Q: What is the target?

A: A lipoyl-binding domain-containing protein from Bacillaceae, paired here with a nanobody. All structures and binding effects discussed are computed, not observed.

Q: The target sequence is: MMEYEVFPKRWGNGQIITSPVKGSVVCIRVETGGKVLEQELIVMIREERGNVKQILTGTNGIVDKVSVKVGDKVVRGDVLLFIKEVL

The starting nanobody is: QVQLQESGGGLVQAGESLRLSCAASGGTSSIIAMGWFRQAPGKEREFVASITWSSGRTYAMDFVKGRFTISRDNSKNTLYLQMNSLKPEDTAVYYCAAEAADNDYDGGGFFGYWGQGTQVTVSS

Backbone model:
């Protein structure tokens, strides 16, 4: 598998996006203050096997904070982004 | 599935401390991360702090750094928030939240389980 999509359900306020996988951050498509739309690609993470996982947001919103940079190593559950949901 | 119960809230004076606890039960072997959020009357819910369950790595907002400490006890499946030097602006309902790998829609990436909340009131 070369790509992996994450489509979290919209629950609560949806403010925190965490990594679903262990790997290295290879791409960040968003910046603080930027608008995101549901199903928009926000981060790409390369696993140890070389597979690249595409992280998509399941909500519309404004990026409040980006907690990672390209090259960072993450594990499952590490914070990637803070998003303020827009209804 | 995962059930969360907060405790330890109450009324305190500015400068005092409180320790919040959150007991997790149900499918606790699937917990990926846990965290604390808070909501003051008339305001949006805001993130306070979280911990990645496997590694113990923590994240906290700048407005609480140095005053609040998040921690966990894996053997009891319990999350803690030690709140020191409390200020009136810390008054809010504090919610425990969890991310779990129960995969009802795509493998997580957000906090999907929530407690009922515990009131913290800090008088001046």
């Amino acid at each position: 598998m070369m790509e992996y999509e994450v489509f979290p359900k919209r629950w609560g306020n949806g403010q925190i996006i965490t990594s679903p996988v262990k790997g290295s951050v290879v791409c960040i498509r968003v910046e603080t203050g930027g608008k995101v739309l549901e199903q928009e690609l926000i981060v790409m993470i390369r696993e140890e096997r070389g597979n690249v996982k595409q992280i998509l947001t399941g909500t519309n919103g404004i990026v409040d904070k980006v907690s990672v940079k390209v090259g960072d190593k993450v594990v499952r559950g590490d914070v990637l982004l803070f998003i303020k949901e827009v209804l | 599935q995962v059930q969360l119960q907060e405790s330890g809230g109450g009324l305190v004076q500015a400068g005092e401390s409180l320790r919040l606890s959150c007991a997790a039960s149900g499918g606790t072997s699937s917990i990926i991360a846990m965290g604390w959020f808070r909501q003051a009357p008339g305001k949006e819910r805001e993130f306070v702090a979280s911990i990645t369950w496997s590694s113990g790595r923590t994240y906290a907002m700048d407005f609480v750094k140095g005053r609040f400490t998040i921690s966990r006890d894996n053997s009891k499946n319990t999350l803690y928030l030690q709140m020191n030097s409390l200020k009136p602006e810390d008054t809010a309902v504090y919610y425990c939240a969890a991310e779990a790998a129960d995969n009802d829609y795509d493998g997580g990436g957000f906090f999907g389980y929530w407690g009922q909340g515990t009131q913290v009131t800090v008088s001046s």

Where is the site?

A: Numbering sequentially along each chain, it includes the target's Pro8 to Thr18 stretch, its Val75 to Val79 loop, and Phe82 on a strand.

Q: Binder Ser54, in CDR2, brushes target Val75 and Arg76. How does Ser54Gly rate as a change to predicted binding?

A: Harmful, most likely. No reliable binding position emerges. Glycine may make the loop too flexible.

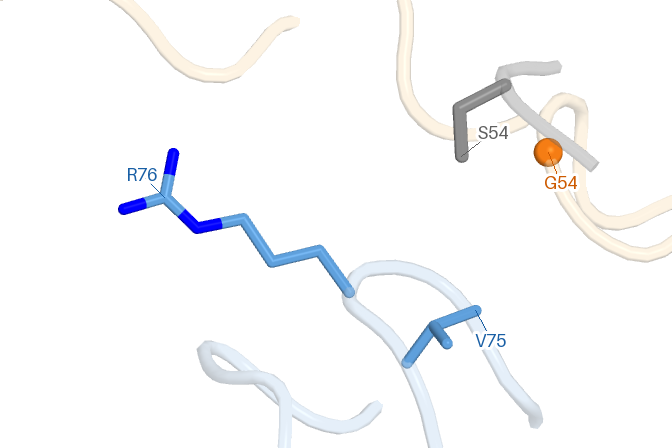
Ser54Gly near target Val75 and Arg76, with the old side chain gray, the new orange and target residues blue. In every panel, a dashed line is a polar contact in that particular model; only those that persist from model to model count as bonds in the text.

Q: Binder Tyr59, in CDR2, hydrogen-bonds to target Asp78 and rests against it and Val79. Is Tyr59Arg predicted to be the better binder?

A: No, predicted far worse, with uncertain placement. Arginine could pair with aspartate, but probably cannot replace the ring's packing.

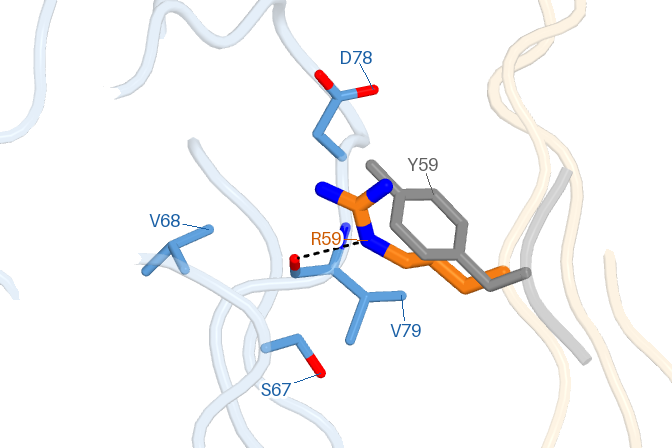
Tyr59Arg near target Ser67, Asp78 and Val79.

Q: Binder Thr52, in CDR2, hydrogen-bonds to target Asp78 and the backbone of Gly77, while CDR3's Tyr105 lies against target Lys9. Might Thr52Arg with Tyr105Ser be expected to bind more poorly?

A: Yes, much poorer binding is expected, with no dependable arrangement. Arginine may crowd threonine's niche, though losing the tyrosine ring could also contribute.

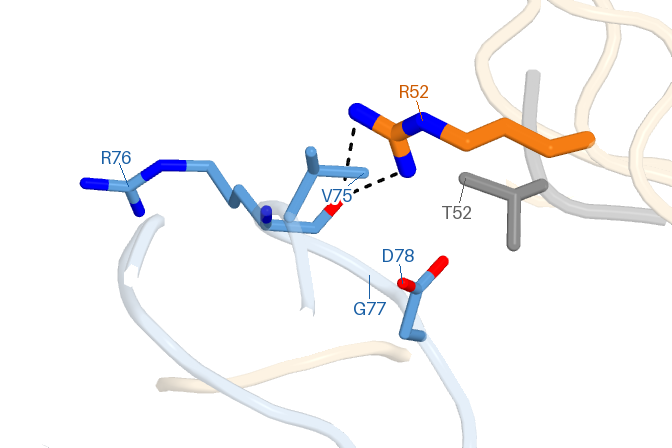
Thr52Arg beside target Val75 to Asp78.

Q: Binder Ser50, in CDR2, grazes target Val79. Would Ser50Val, with Tyr59His at the Asp78 and Val79 contact, tighten or loosen the predicted grip?

A: Loosen it, leaving the fit unresolved. Histidine may fall short of tyrosine's hydrogen bond, but valine's share is unknown.

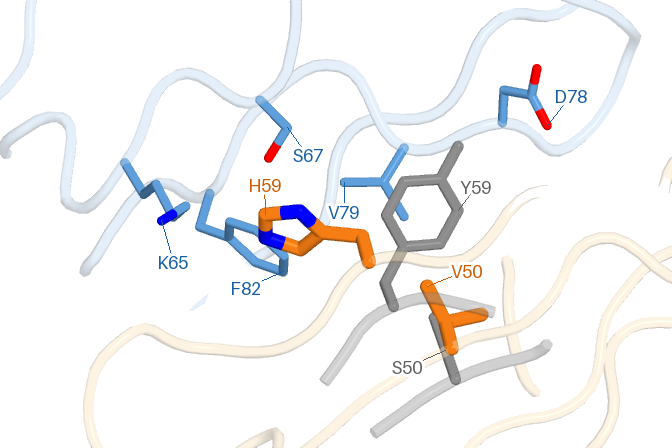
Ser50Val and Tyr59His near target Asp78, Val79 and Phe82.

Q: Binder Ile32, in CDR1, leans on target Arg76. If built, would Ile32Gly be expected to beat the running best?

A: Most likely, yes, so it carries forward. Gly32 only skims target Arg76 and Gly77, but binder Glu99 gains a salt bridge to Arg76, Ser30 a backbone hydrogen bond to it, and Ala33 contact with Gly77. Removing bulk apparently lets these neighbours engage.

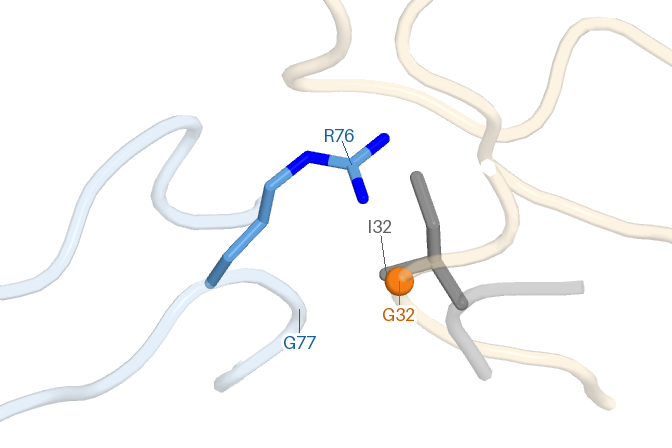
Ile32Gly beside target Arg76 and Gly77.

Q: Binder Ser54 now just reaches target Val75. Does Ser54Pro weaken the modelled interaction?

A: Yes, it weakens it. Proline makes no lasting contact. Binder Thr52 loses its hydrogen bond to target Asp78, and Tyr59 trades one with Val79's backbone for others with target Lys65 and Ser67. Proline's rigid backbone may distort CDR2.

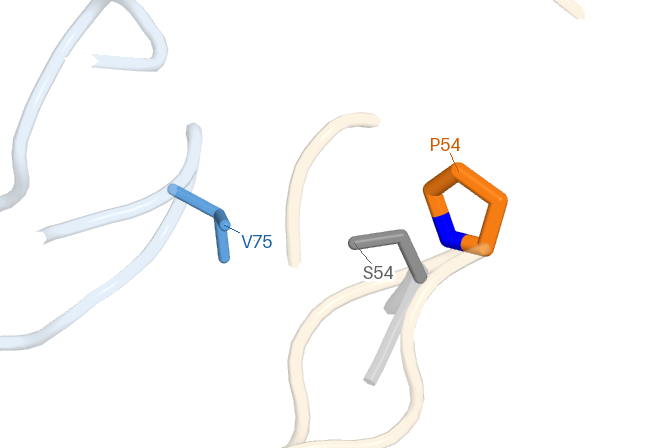
Ser54Pro near target Val75.

Q: Binder Thr52 holds target Gly77 and Asp78, and CDR3's Phe111 sits against target Ile16 and Thr18. How does Thr52Arg with Phe111Tyr rate for predicted binding?

A: Very harmful, most likely, with no trustworthy placement. Arginine is again suspect, but tyrosine's hydroxyl could also disturb a greasy contact.

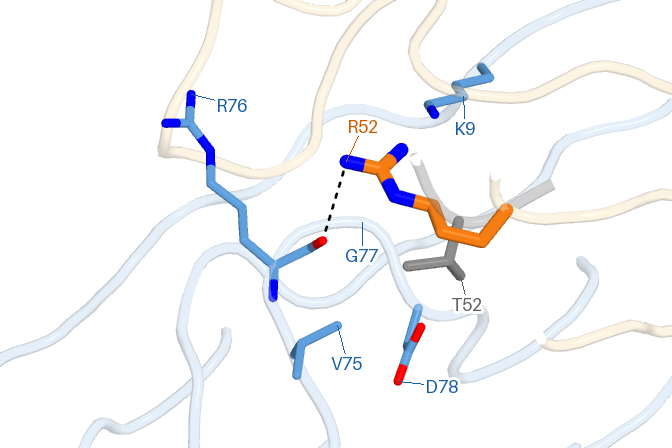
Thr52Arg near target Lys9 and Val75 to Asp78.

Q: Binder Ser55, in CDR2, lightly touches target Val75 and Asp78. Is Ser55Thr predicted to bind better?

A: Yes, predicted better, and it joins Gly32 in the running best. Threonine merely brushes target Val75, so contacts don't explain the gain. Its branched side chain may steady the loop.

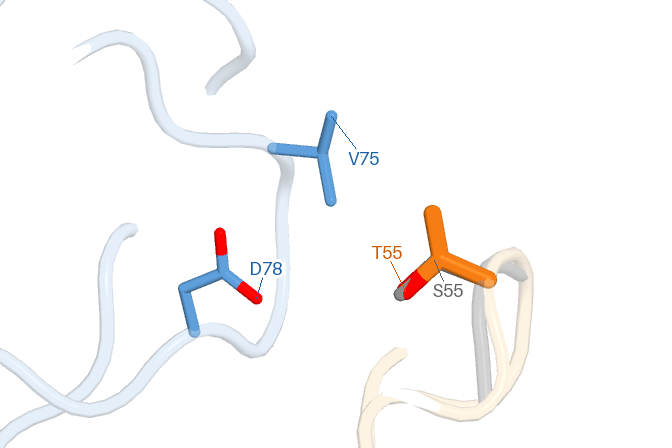
Ser55Thr near target Val75 and Asp78.

Q: Binder Ser54 and Thr55 both graze target Val75. Might Ser54Arg with Thr55Ser be expected to bind more poorly?

A: Yes, far more poorly. Ser55 still grazes Val75, but Arg54 finds no stable partner. Binder Tyr59 swaps some contacts with target Asp78 and Val79 for Lys65 and Phe82, and binder Arg45 loses its backbone hydrogen bond to target Gln15. Undoing the favorable threonine probably explains some of this.

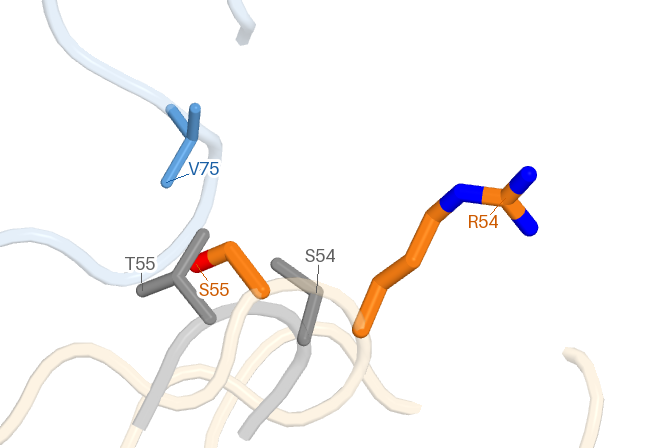
Ser54Arg and Thr55Ser near target Val75.

Q: Binder Thr52 meets target Gly77 and Asp78, while CDR3's Asp106 skims target Pro8. Would Thr52Tyr with Asp106Phe tighten or loosen the modelled grip?

A: Loosen it greatly, with no convincing fit. Every bulky replacement for Thr52 so far fares badly, suggesting limited room, although each comes with another mutation.

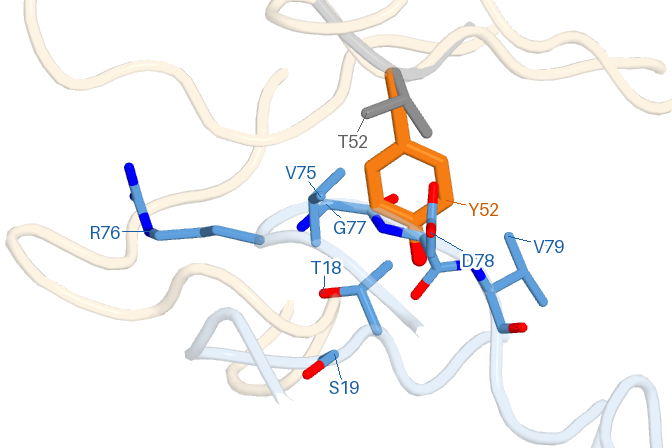
Thr52Tyr, laid onto the earlier design's pose, near target Thr18, Gly77 and Asp78.

Q: Binder Arg57, in CDR2, lightly contacts target Lys73 and Asp78, and Asp106 skims Pro8. Would Arg57Gly with Asp106Lys be expected to beat the running best?

A: Probably not; it would fall short. The binder shifts, Gly57 makes no lasting contact, and Lys106 brushes target Gln54 and Leu56. Binder Trp114 gains target Trp11, but Arg45, Thr52 and Tyr59 each lose contacts. Either change in charge might contribute.

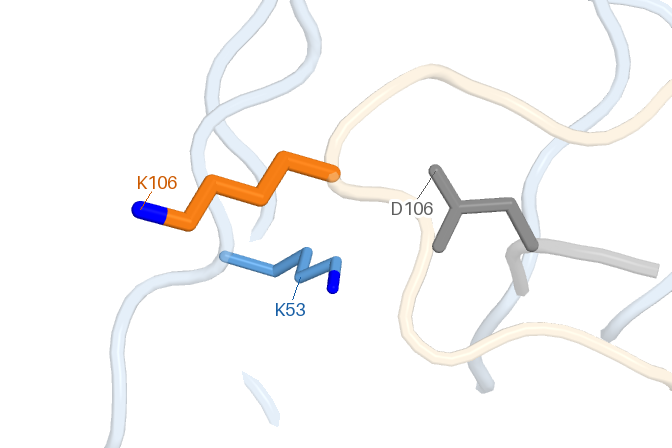
Asp106Lys near target Lys53, with the old binder laid onto the new pose.

Q: Binder Ala100 and Ala101, in CDR3, both graze target Arg76. Does Ala100Asp with Ala101Lys weaken the predicted interaction?

A: Yes, severely, and placement becomes uncertain. Larger, charged side chains may disrupt the neighbouring salt bridge from binder Glu99 to target Arg76.

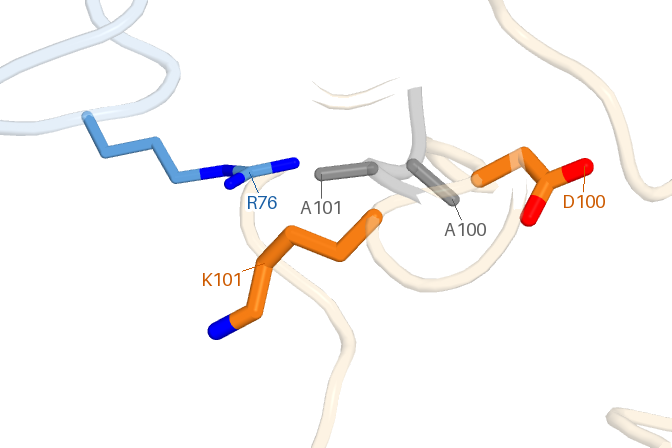
Ala100Asp and Ala101Lys beside target Arg76.

Q: Binder Asp104, in CDR3, just reaches target Arg10. How does Asp104Asn rate for predicted binding?

A: Neutral, most likely, and it isn't kept. Asparagine has no regular partner, and binder Phe110 loses contact with target Trp11. The negative charge seems dispensable.

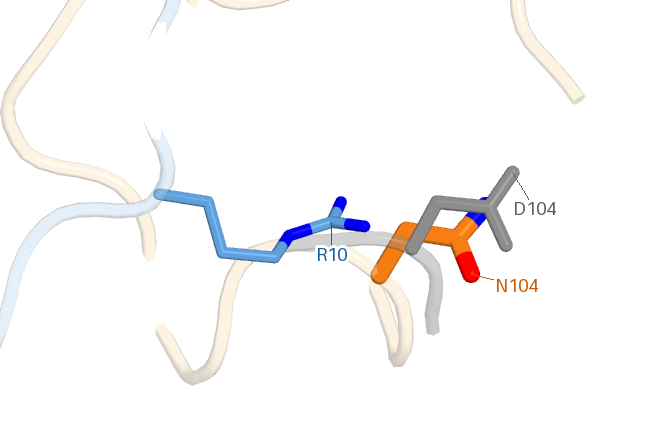
Asp104Asn near target Arg10.

Q: Binder Gly109, in CDR3, hydrogen-bonds through its backbone to target Thr18. Is Gly109Tyr predicted to be the better binder?

A: No, predicted far worse. Tyrosine keeps that bonding and adds contact with target Val6 and Pro20, but the binder moves. Despite other gains, binder Arg45 loses its hydrogen bond to target Gln15, and Phe110 its hold on Trp11 and Thr18. Accommodating the ring seemingly costs more than it returns.

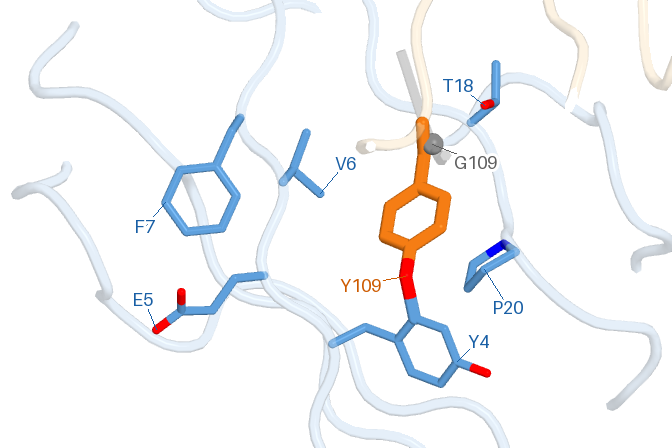
Gly109Tyr near target Val6, Thr18 and Pro20.

Q: Binder Ser50 grazes target Val79. Might Ser50Lys be expected to bind more poorly?

A: Yes, much poorer binding is expected, with no credible placement. A long, charged side chain probably fits badly in a confined spot beside valine.

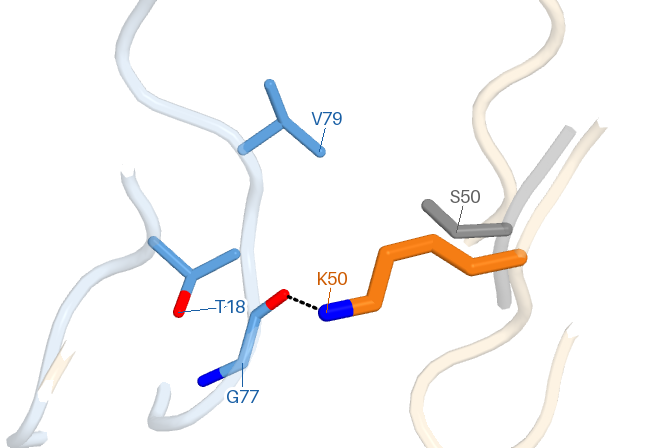
Ser50Lys near target Thr18, Gly77 and Val79.

Q: Binder Ala100 brushes target Arg76. Would Ala100Asp alone tighten or loosen the predicted grip?

A: Loosen it greatly. Aspartate forms no steady contact, even with arginine nearby. The binder shifts, losing Glu99's salt bridge to target Arg76, Thr52's packing against Gly77 and Gly109's backbone pairing with Thr18. An extra acid beside Glu99 may unsettle CDR3.

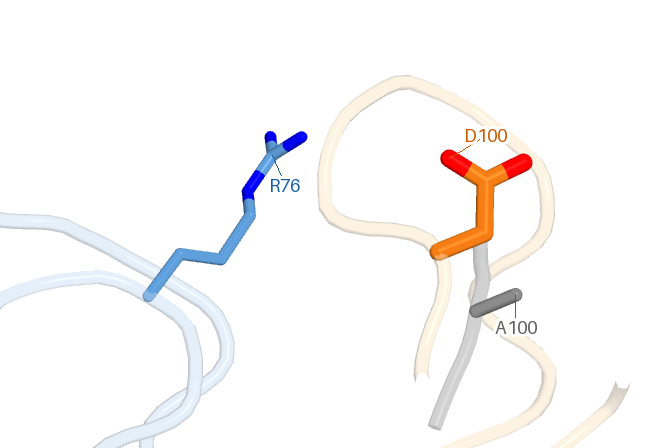
Ala100Asp beside target Arg76.

Q: Binder Gly112, in CDR3, has no regular target contact. Would Gly112Asn be expected to beat the running best?

A: Probably not; they'd be even, so glycine stays. Asparagine also finds no partner, which may explain the tolerance. Binder Lys65 approaches the like-charged target Lys65, without evident net cost.

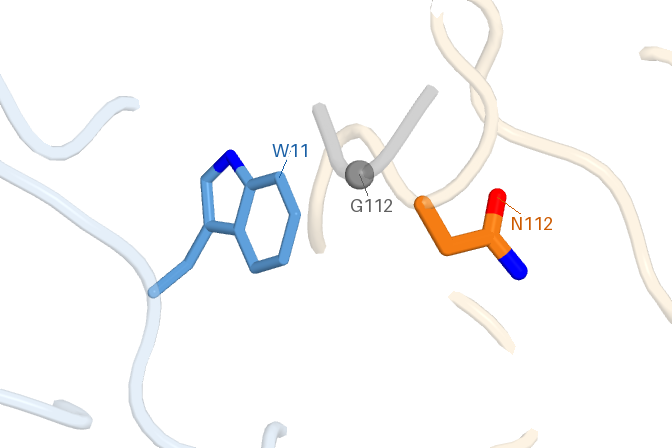
Gly112Asn near target Trp11.

Q: In CDR3, binder Asn103 has no steady contact, while Phe110 rests on target Pro8 and Trp11 and hydrogen-bonds through its backbone to Thr18. Does Asn103Phe with Phe110Thr weaken the modelled interaction?

A: No, the interaction tightens, and both are kept. Phe103 has no lasting contact. Thr110 retains target Pro8 and Trp11 and trades the Thr18 bond for packing and a hydrogen bond with Gly12's backbone. Binder Phe37 gains contact with target Asn13, and Phe47 a backbone hydrogen bond to Gln15, although Phe111 leaves Thr18 and the two Lys65 residues draw close. A small polar side chain may suit this loop's backbone, but neither mutation is tested alone.

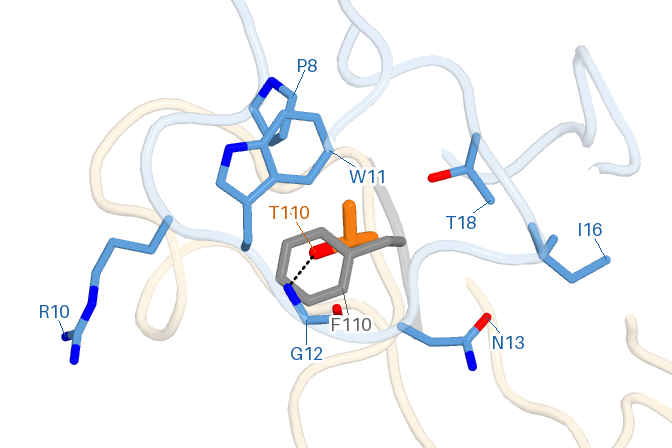
Phe110Thr among target Pro8, Trp11, Gly12 and Thr18.

Q: Which design is best overall?

A: The one carrying Ile32Gly, Ser55Thr, Asn103Phe and Phe110Thr, predicted to bind far better than the start, with a confidently modelled interface: QVQLQESGGGLVQAGESLRLSCAASGGTSSIGAMGWFRQAPGKEREFVASITWSTGRTYAMDFVKGRFTISRDNSKNTLYLQMNSLKPEDTAVYYCAAEAADFDYDGGGTFGYWGQGTQVTVSS

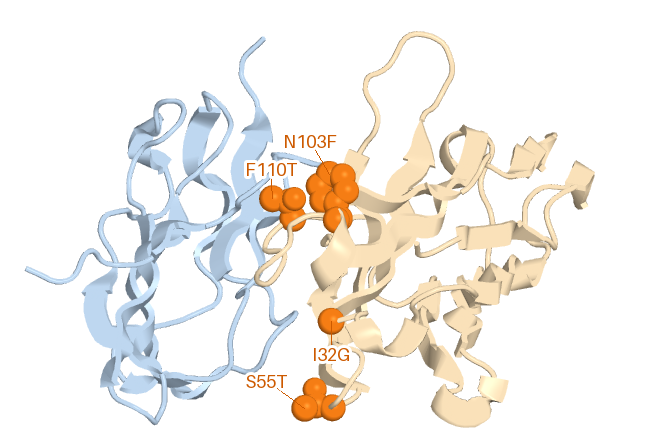
The final complex, target pale blue and binder pale orange, with side chains that differ from the start as orange spheres.

Q: What does this target want from a binder?

A: At the target's Val75 to Val79 loop, the predictions favor glycine at binder position 32 and an acid at 99 to pair with target Arg76. They favor compact, hydrogen-bonding Thr52 and aromatic Tyr59 against target Gly77 to Val79, with Ser54 and Thr55 nearby and Arg57 pairing with target Asp78.

Elsewhere, hydrophobic binder Phe37, Phe47, Met61 and Phe111 cover target Ile16 and Phe82. Binder Gly109 pairs with target Thr18's backbone, and Thr110, in company with Phe103, suits the target's Pro8 to Gly12 loop.

The predictions disfavor lysine at binder position 50, glycine or proline at 54, arginine at 59, aspartate at 100, tyrosine at 109 and, less certainly, bulk at 52. Small side chains that leave room for neighbouring polar contacts tend to fare better than added bulk or charge.